User: The target is phosphoenolpyruvate--glycerone phosphotransferase from Anaerococcus.

Target sequence: MINILIASHSKDLAKGLSDIIGQMTTDVRIEYSGGDDEGNLGSNFEEIFAKMNELAPEGLVVFFDMGSSMMNVETAYSMLDEDLKEKVLIAGSPLVESALEISLSINEETSLDDIKEKISSYKFNKLD

Starting minibinder: SKNLTRAERKRENQEAVVKNTQQQIAQIRRAFAAKGVTDKDEIDRKVGRYIEYAEREFKRYFG

A model of the two together, with the target as the first chain:
């Protein structure tokens, strides 16, 4: 079953979003990475890369906010072995709402292509 | 925790971003070494793309 990684500039944001999703589903494995080595605002490439390698074999969707989190996610993806790259989807959709909605839709039959199509349908302005 | 001016606070934020970027580059290079990657051109391309993005974001927020 597909796993989820939440990568954020803020440890508190990444953990909080992961906690909300975990309250709403027990079937999806959710990991997060946020903040630097000391927990301050920033990013931790080694943590993101390690979690991607751990989670990718079963299928992985990575959600991110912006800035160094985006750079670290894209760089970590580029360094994966080619067979793992095929099992990882990097989601450019709005972090909070897309991670919540997509996590609730994942089951044993869900493919990365199903998720990719869903990601492509997101709009930024929720009041339209 | 000091009474910094806006200019001093901006400078401190800029320095923190530069430091974090340098730490990430060092971590990326360590990850290549741990994987046994010795192709310097590949490593330099990936690090170069990281630097280009970081410079663009720095200019967007501070320039």

Expert: All structures and binding effects discussed here are computed, not measured.

User: What does histidine in place of the binder's Gln24 do?

Expert: It is predicted to weaken binding. Gln24, on helix 1, hydrogen-bonds to the target's Asn72 and the backbone of Ser43 and Phe45. The histidine variant has no reliable pose, so it is only an inference that a rigid ring cannot reproduce the amide's bonds.

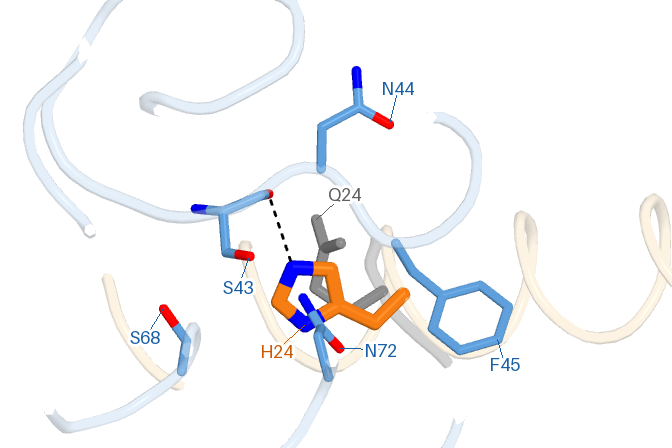
Histidine (orange) in place of Gln24 (gray), with target residues in blue, including Ser43, Phe45 and Asn72. Dashes in these pictures mark polar contacts in a single prediction; the description keeps to bonds found in a majority of the models.

User: And arginine in place of Gln27?

Expert: The modelled interface deteriorates. Gln27, also on helix 1, lies against the target's Phe45 and Glu46 and hydrogen-bonds to their backbone. Arginine may be too large here, but the complex is too uncertain to tell.

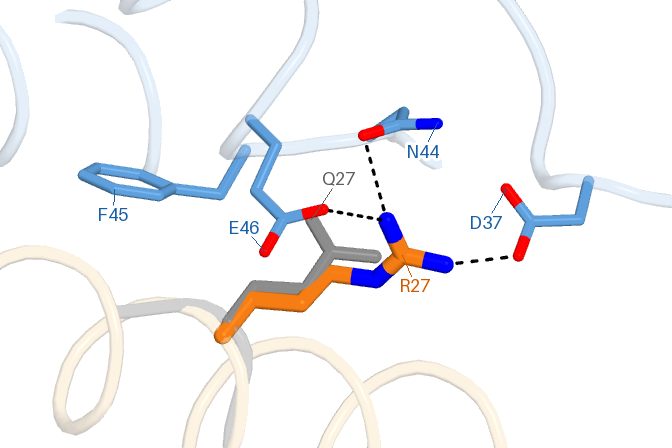
Arginine in place of Gln27, with target Asp37, Phe45 and Glu46.

User: What about lysine in place of Tyr50, on helix 2?

Expert: Predicted binding weakens. The tyrosine rests on the target's Met71 and Asn72 and hydrogen-bonds to the latter. Lysine, which leaves the binder's placement uncertain, probably cannot stand in for that broad ring and its hydroxyl.

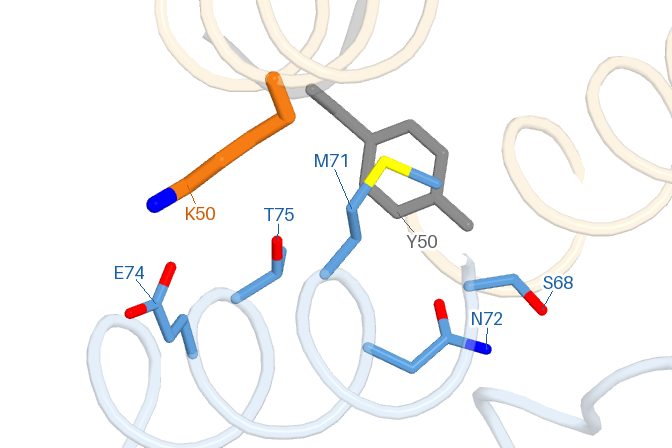
Lysine in place of Tyr50, overlaid on the earlier design's pose, with target Met71, Asn72 and Thr75.

User: Lysine in place of Asn13?

Expert: Predicted binding is essentially unchanged. Neither side chain at this helix 1 position keeps in contact with the target. The starting sequence remains the best design so far.

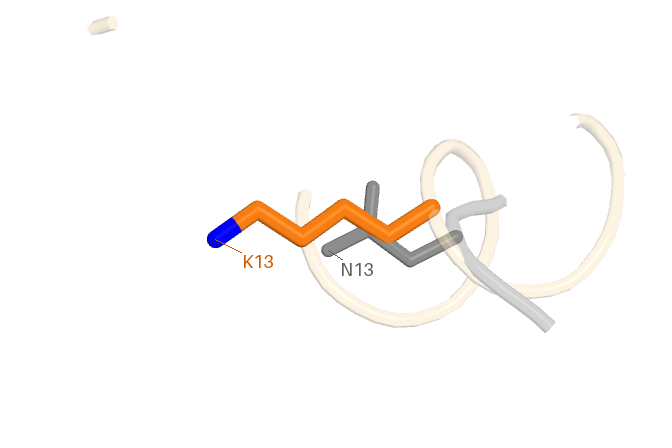
Lysine in place of Asn13, with no target residue near enough to draw.

User: How does histidine in place of Gln27 fare?

Expert: This replacement is predicted to weaken binding. No dependable pose emerges; the ring may fit poorly where glutamine meets the backbone of the target's Phe45 and Glu46.

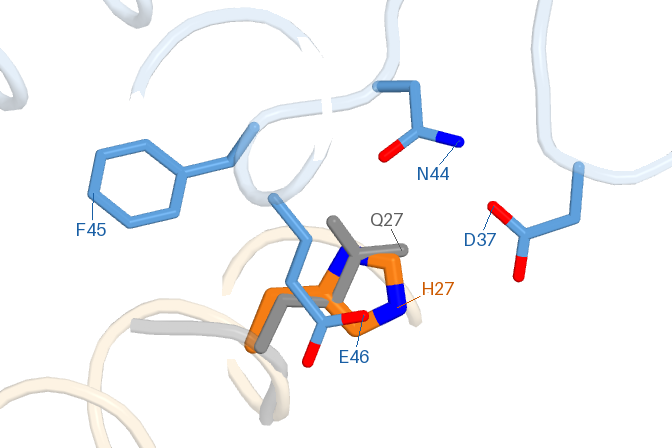
Histidine in place of Gln27, with target Asp37, Phe45 and Glu46.

User: And alanine in place of Ile28?

Expert: The modelled interface deteriorates sharply. Ile28, on helix 1, nestles against the target's Phe45 and Thr75. Alanine's lone methyl group would presumably leave a gap in that nonpolar contact, though the variant cannot be placed reliably.

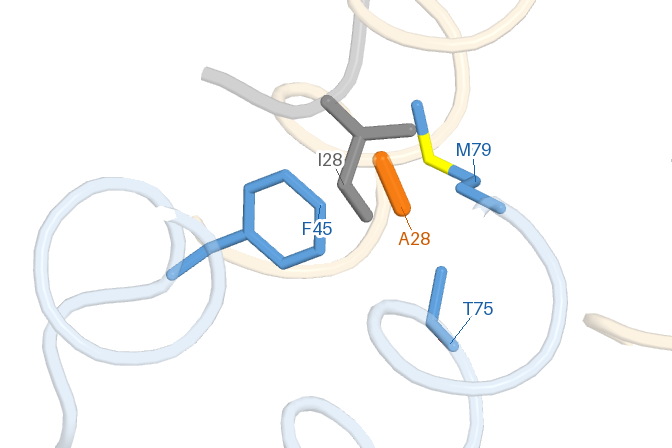
Alanine in place of Ile28, with target Phe45, Thr75 and Met79.

User: What happens with threonine in place of Lys46?

Expert: It is predicted to strengthen binding. Lysine at this helix 2 position leans on the target's Ser78, whereas threonine only grazes Thr75. These contacts do not explain the gain, although a short, uncharged side chain may be easier to accommodate. Thr46 is carried forward in the best design so far.

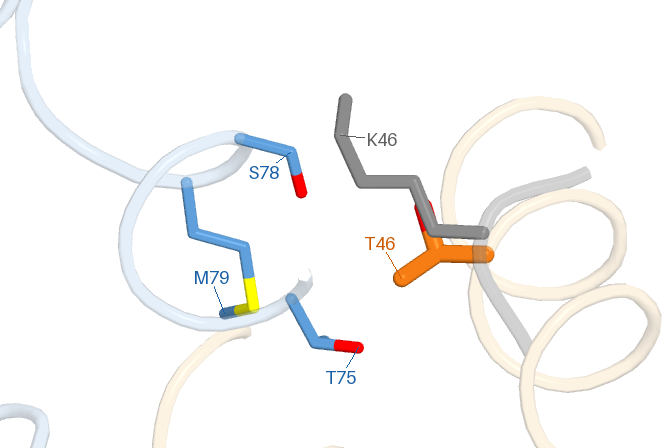
Threonine in place of Lys46, with target Thr75, Ser78 and Met79.

User: The next step pairs lysine in place of Arg30 with valine in place of Tyr53. What follows?

Expert: The modelled interface holds about level, and neither is kept. On helix 1, lysine preserves arginine's salt bridge to the target's Glu46. On helix 2, valine meets the target's Met71 as tyrosine did. The binder's Tyr50 also gains contact with target Thr75.

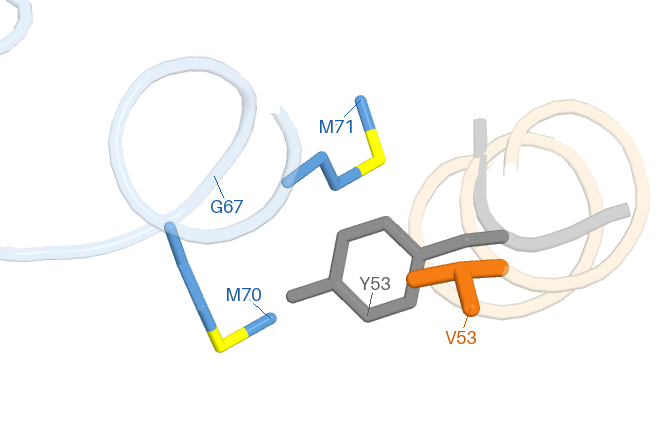
Valine in place of Tyr53, with target Gly67, Met70 and Met71.

User: Asparagine in place of Lys19, together with methionine in place of Ile28?

Expert: The pair is predicted to weaken binding greatly. Lys19, on helix 1, forms a salt bridge with the target's Glu38, while neutral asparagine makes no lasting contact. Methionine touches the target's Phe45 and Thr75, as isoleucine does. This step alone cannot divide the loss between them.

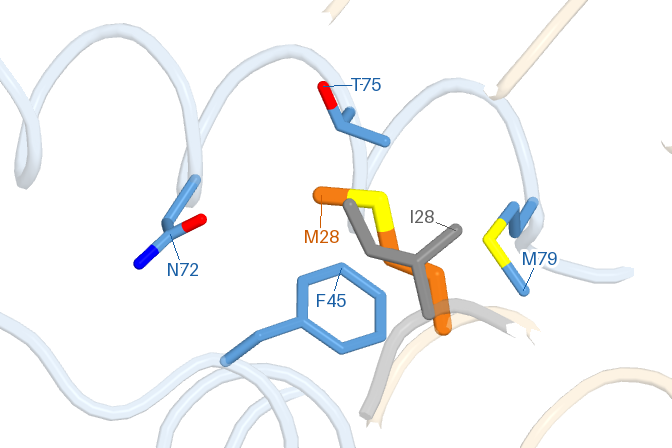
Methionine in place of Ile28 in the paired variant, with target Phe45, Thr75 and Met79.

User: And methionine in place of Ile28 by itself?

Expert: Predicted binding weakens, though less than with the pair. The target's Phe45 and Thr75 remain in contact, so the cause may be shape, with branched isoleucine fitting better than flexible methionine. The comparison suggests that losing Lys19 adds a cost of its own.

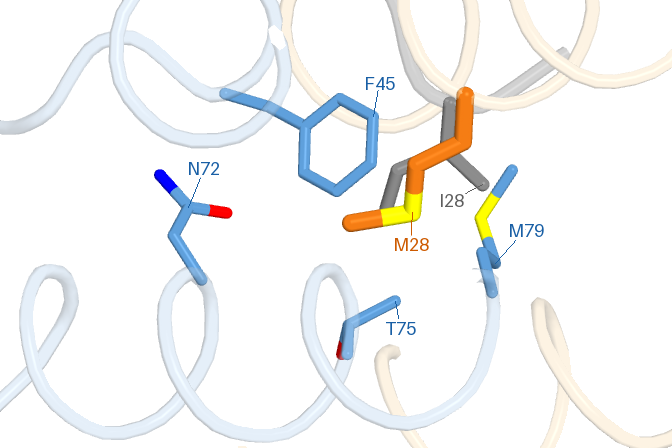
Methionine in place of Ile28, with target Phe45, Asn72, Thr75 and Met79.

User: What about leucine in place of Gln27?

Expert: The modelled interface deteriorates. Leucine still lies against the target's Phe45 and Glu46, but loses the hydrogen bonds to their backbone and to Asp37 that glutamine makes in the best design so far. Bulk without bonding partners may suit this polar spot poorly. A new contact between binder Thr46 and target Met79 does not make up for it.

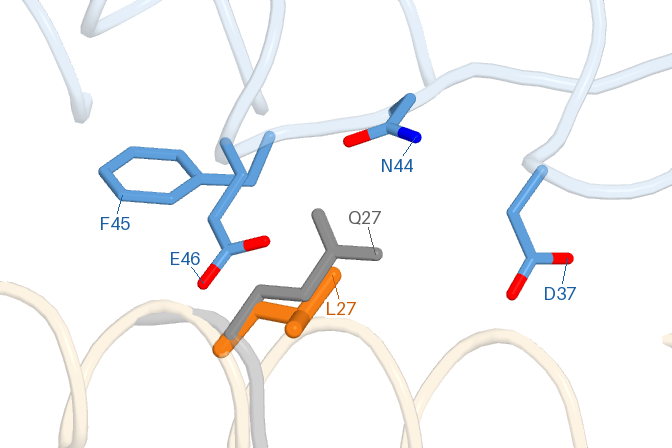
Leucine in place of Gln27, with target Asp37, Phe45 and Glu46.

User: Lysine in place of Arg30, with leucine in place of Phe32?

Expert: Together they are predicted to weaken binding. The salt bridge to the target's Glu46 survives, and leucine on helix 1 keeps phenylalanine's contact with target Met79, which the binder's Lys35 and Thr46 now press against too. The contacts leave the loss unexplained. Since Lys30 was tolerated in another pairing, the missing aromatic ring is the likelier cause, but it is not isolated.

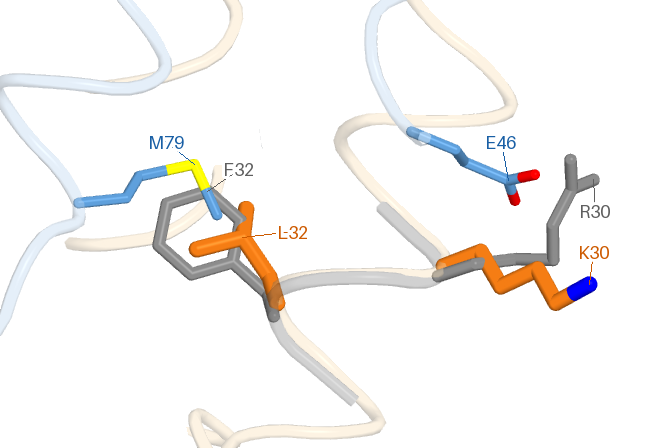
Lysine in place of Arg30 and leucine in place of Phe32, with target Glu46 and Met79.

User: How does asparagine in place of Gln24 fare?

Expert: The modelled interface improves greatly. Asparagine keeps the hydrogen bonds to the target's Asn72 and the backbone of Ser43 and Phe45, and also settles against Phe45. The same amide on a side chain one carbon shorter seems to fit more snugly. Asn24 joins Thr46 in the best design so far.

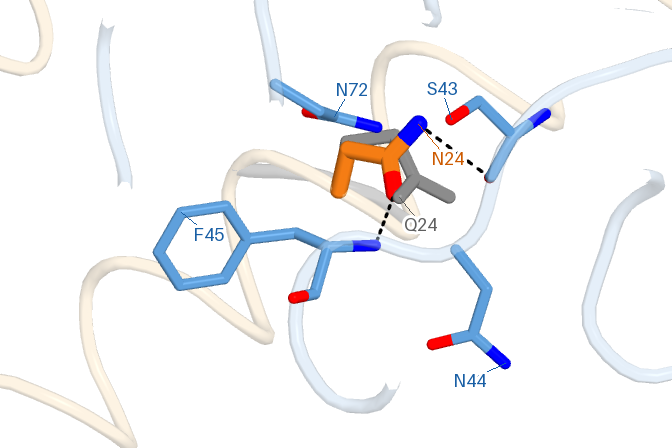
Asparagine in place of Gln24, with target Ser43, Phe45 and Asn72.

User: And lysine in place of Ile28?

Expert: Predicted binding becomes far weaker. Isoleucine now contacts the target's Phe45, Thr75 and Met79; lysine keeps the first two and hydrogen-bonds to Asn72. The binder's Tyr50 loses its hold on Asn72, and Asn24 its packing against Phe45, although Ala31 and Lys35 gain contacts. A charge in this nonpolar patch is probably costly and appears to unsettle its neighbours.

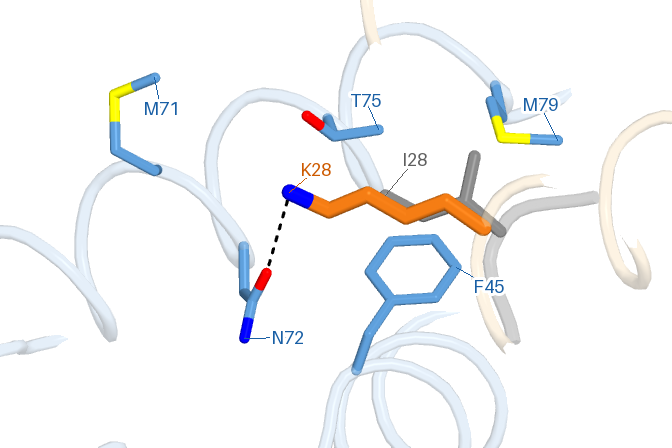
Lysine in place of Ile28, with target Phe45, Asn72, Thr75 and Met79.

User: Glutamate in place of Arg30, with leucine in place of Tyr61?

Expert: Predicted binding stays about the same, and neither is kept. The salt bridge to the target's Glu46 disappears, as does Tyr61's faint contact from helix 2 with target Met66. Neither interaction seems essential.

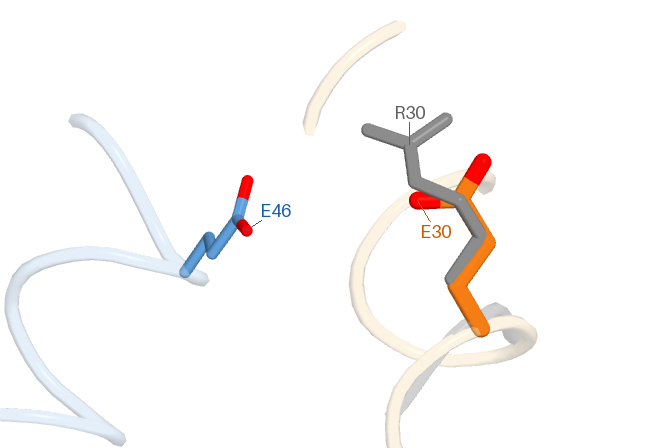
Glutamate in place of Arg30, with target Glu46.

User: What about glycine in place of Gln27, with methionine in place of Tyr53?

Expert: This step is predicted to strengthen binding, and both replacements are kept. Glycine gives up glutamine's hydrogen bonds and only brushes the target's Phe45 and Glu46, while methionine retains tyrosine's contact with target Met71. The binder's Arg30 and Glu57 gain packing against Glu46 and Met71 respectively, and Asn24 loses its bond to target Asn72. Less bulk may let the helices settle differently, but neither replacement can be credited alone.

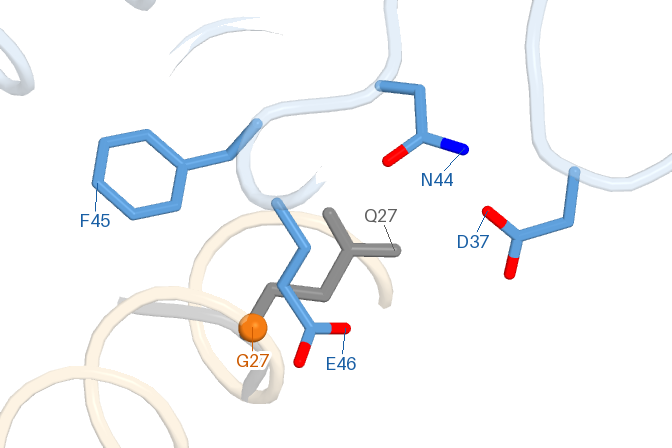
Glycine in place of Gln27, with target Asp37, Phe45 and Glu46.

User: Which design ranks best overall?

Expert: The one carrying Asn24, Gly27, Thr46 and Met53. It is predicted to bind far more strongly than the start, and its interface is modelled with confidence.

Its sequence: SKNLTRAERKRENQEAVVKNTQQNIAGIRRAFAAKGVTDKDEIDRTVGRYIEMAEREFKRYFG

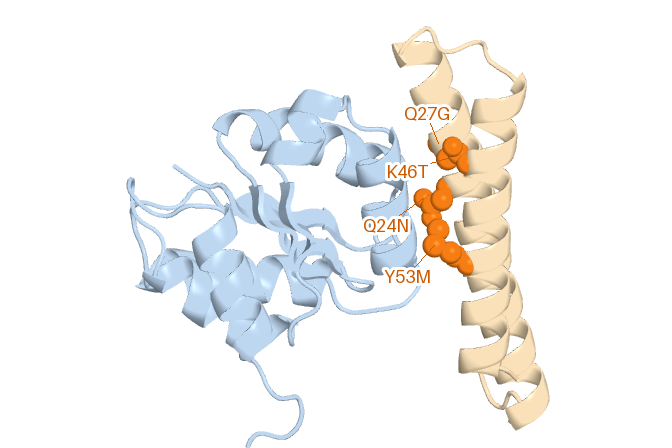
The whole final complex, with the target pale blue, the binder pale orange and the side chains that differ from the start as orange spheres.

User: What does this target want from a binder?

Expert: The predictions favor nonpolar packing on the target's Phe45, Met71, Thr75 and Met79, alongside hydrogen bonds to its backbone. On binder helix 1, that means a short amide at position 24, bonding to target Ser43 and Phe45, and isoleucine at 28. Phe32 against target Met79 and Lys19 near target Glu38 also seem worth keeping, on less direct evidence.

On helix 2, they favor tyrosine at 50, covering the target's Met71 and bonding to its Asn72, and threonine over lysine at 46. Binder position 53 can reach Met71 with several side chains, and methionine there does well when paired with glycine at 27. The salt bridge from position 30 appears dispensable.

They disfavor histidine at 24, lysine at 50, and arginine, histidine or leucine at 27. Position 28 looks the most demanding: a more flexible side chain weakens predicted binding, and a tiny or positively charged one weakens it greatly.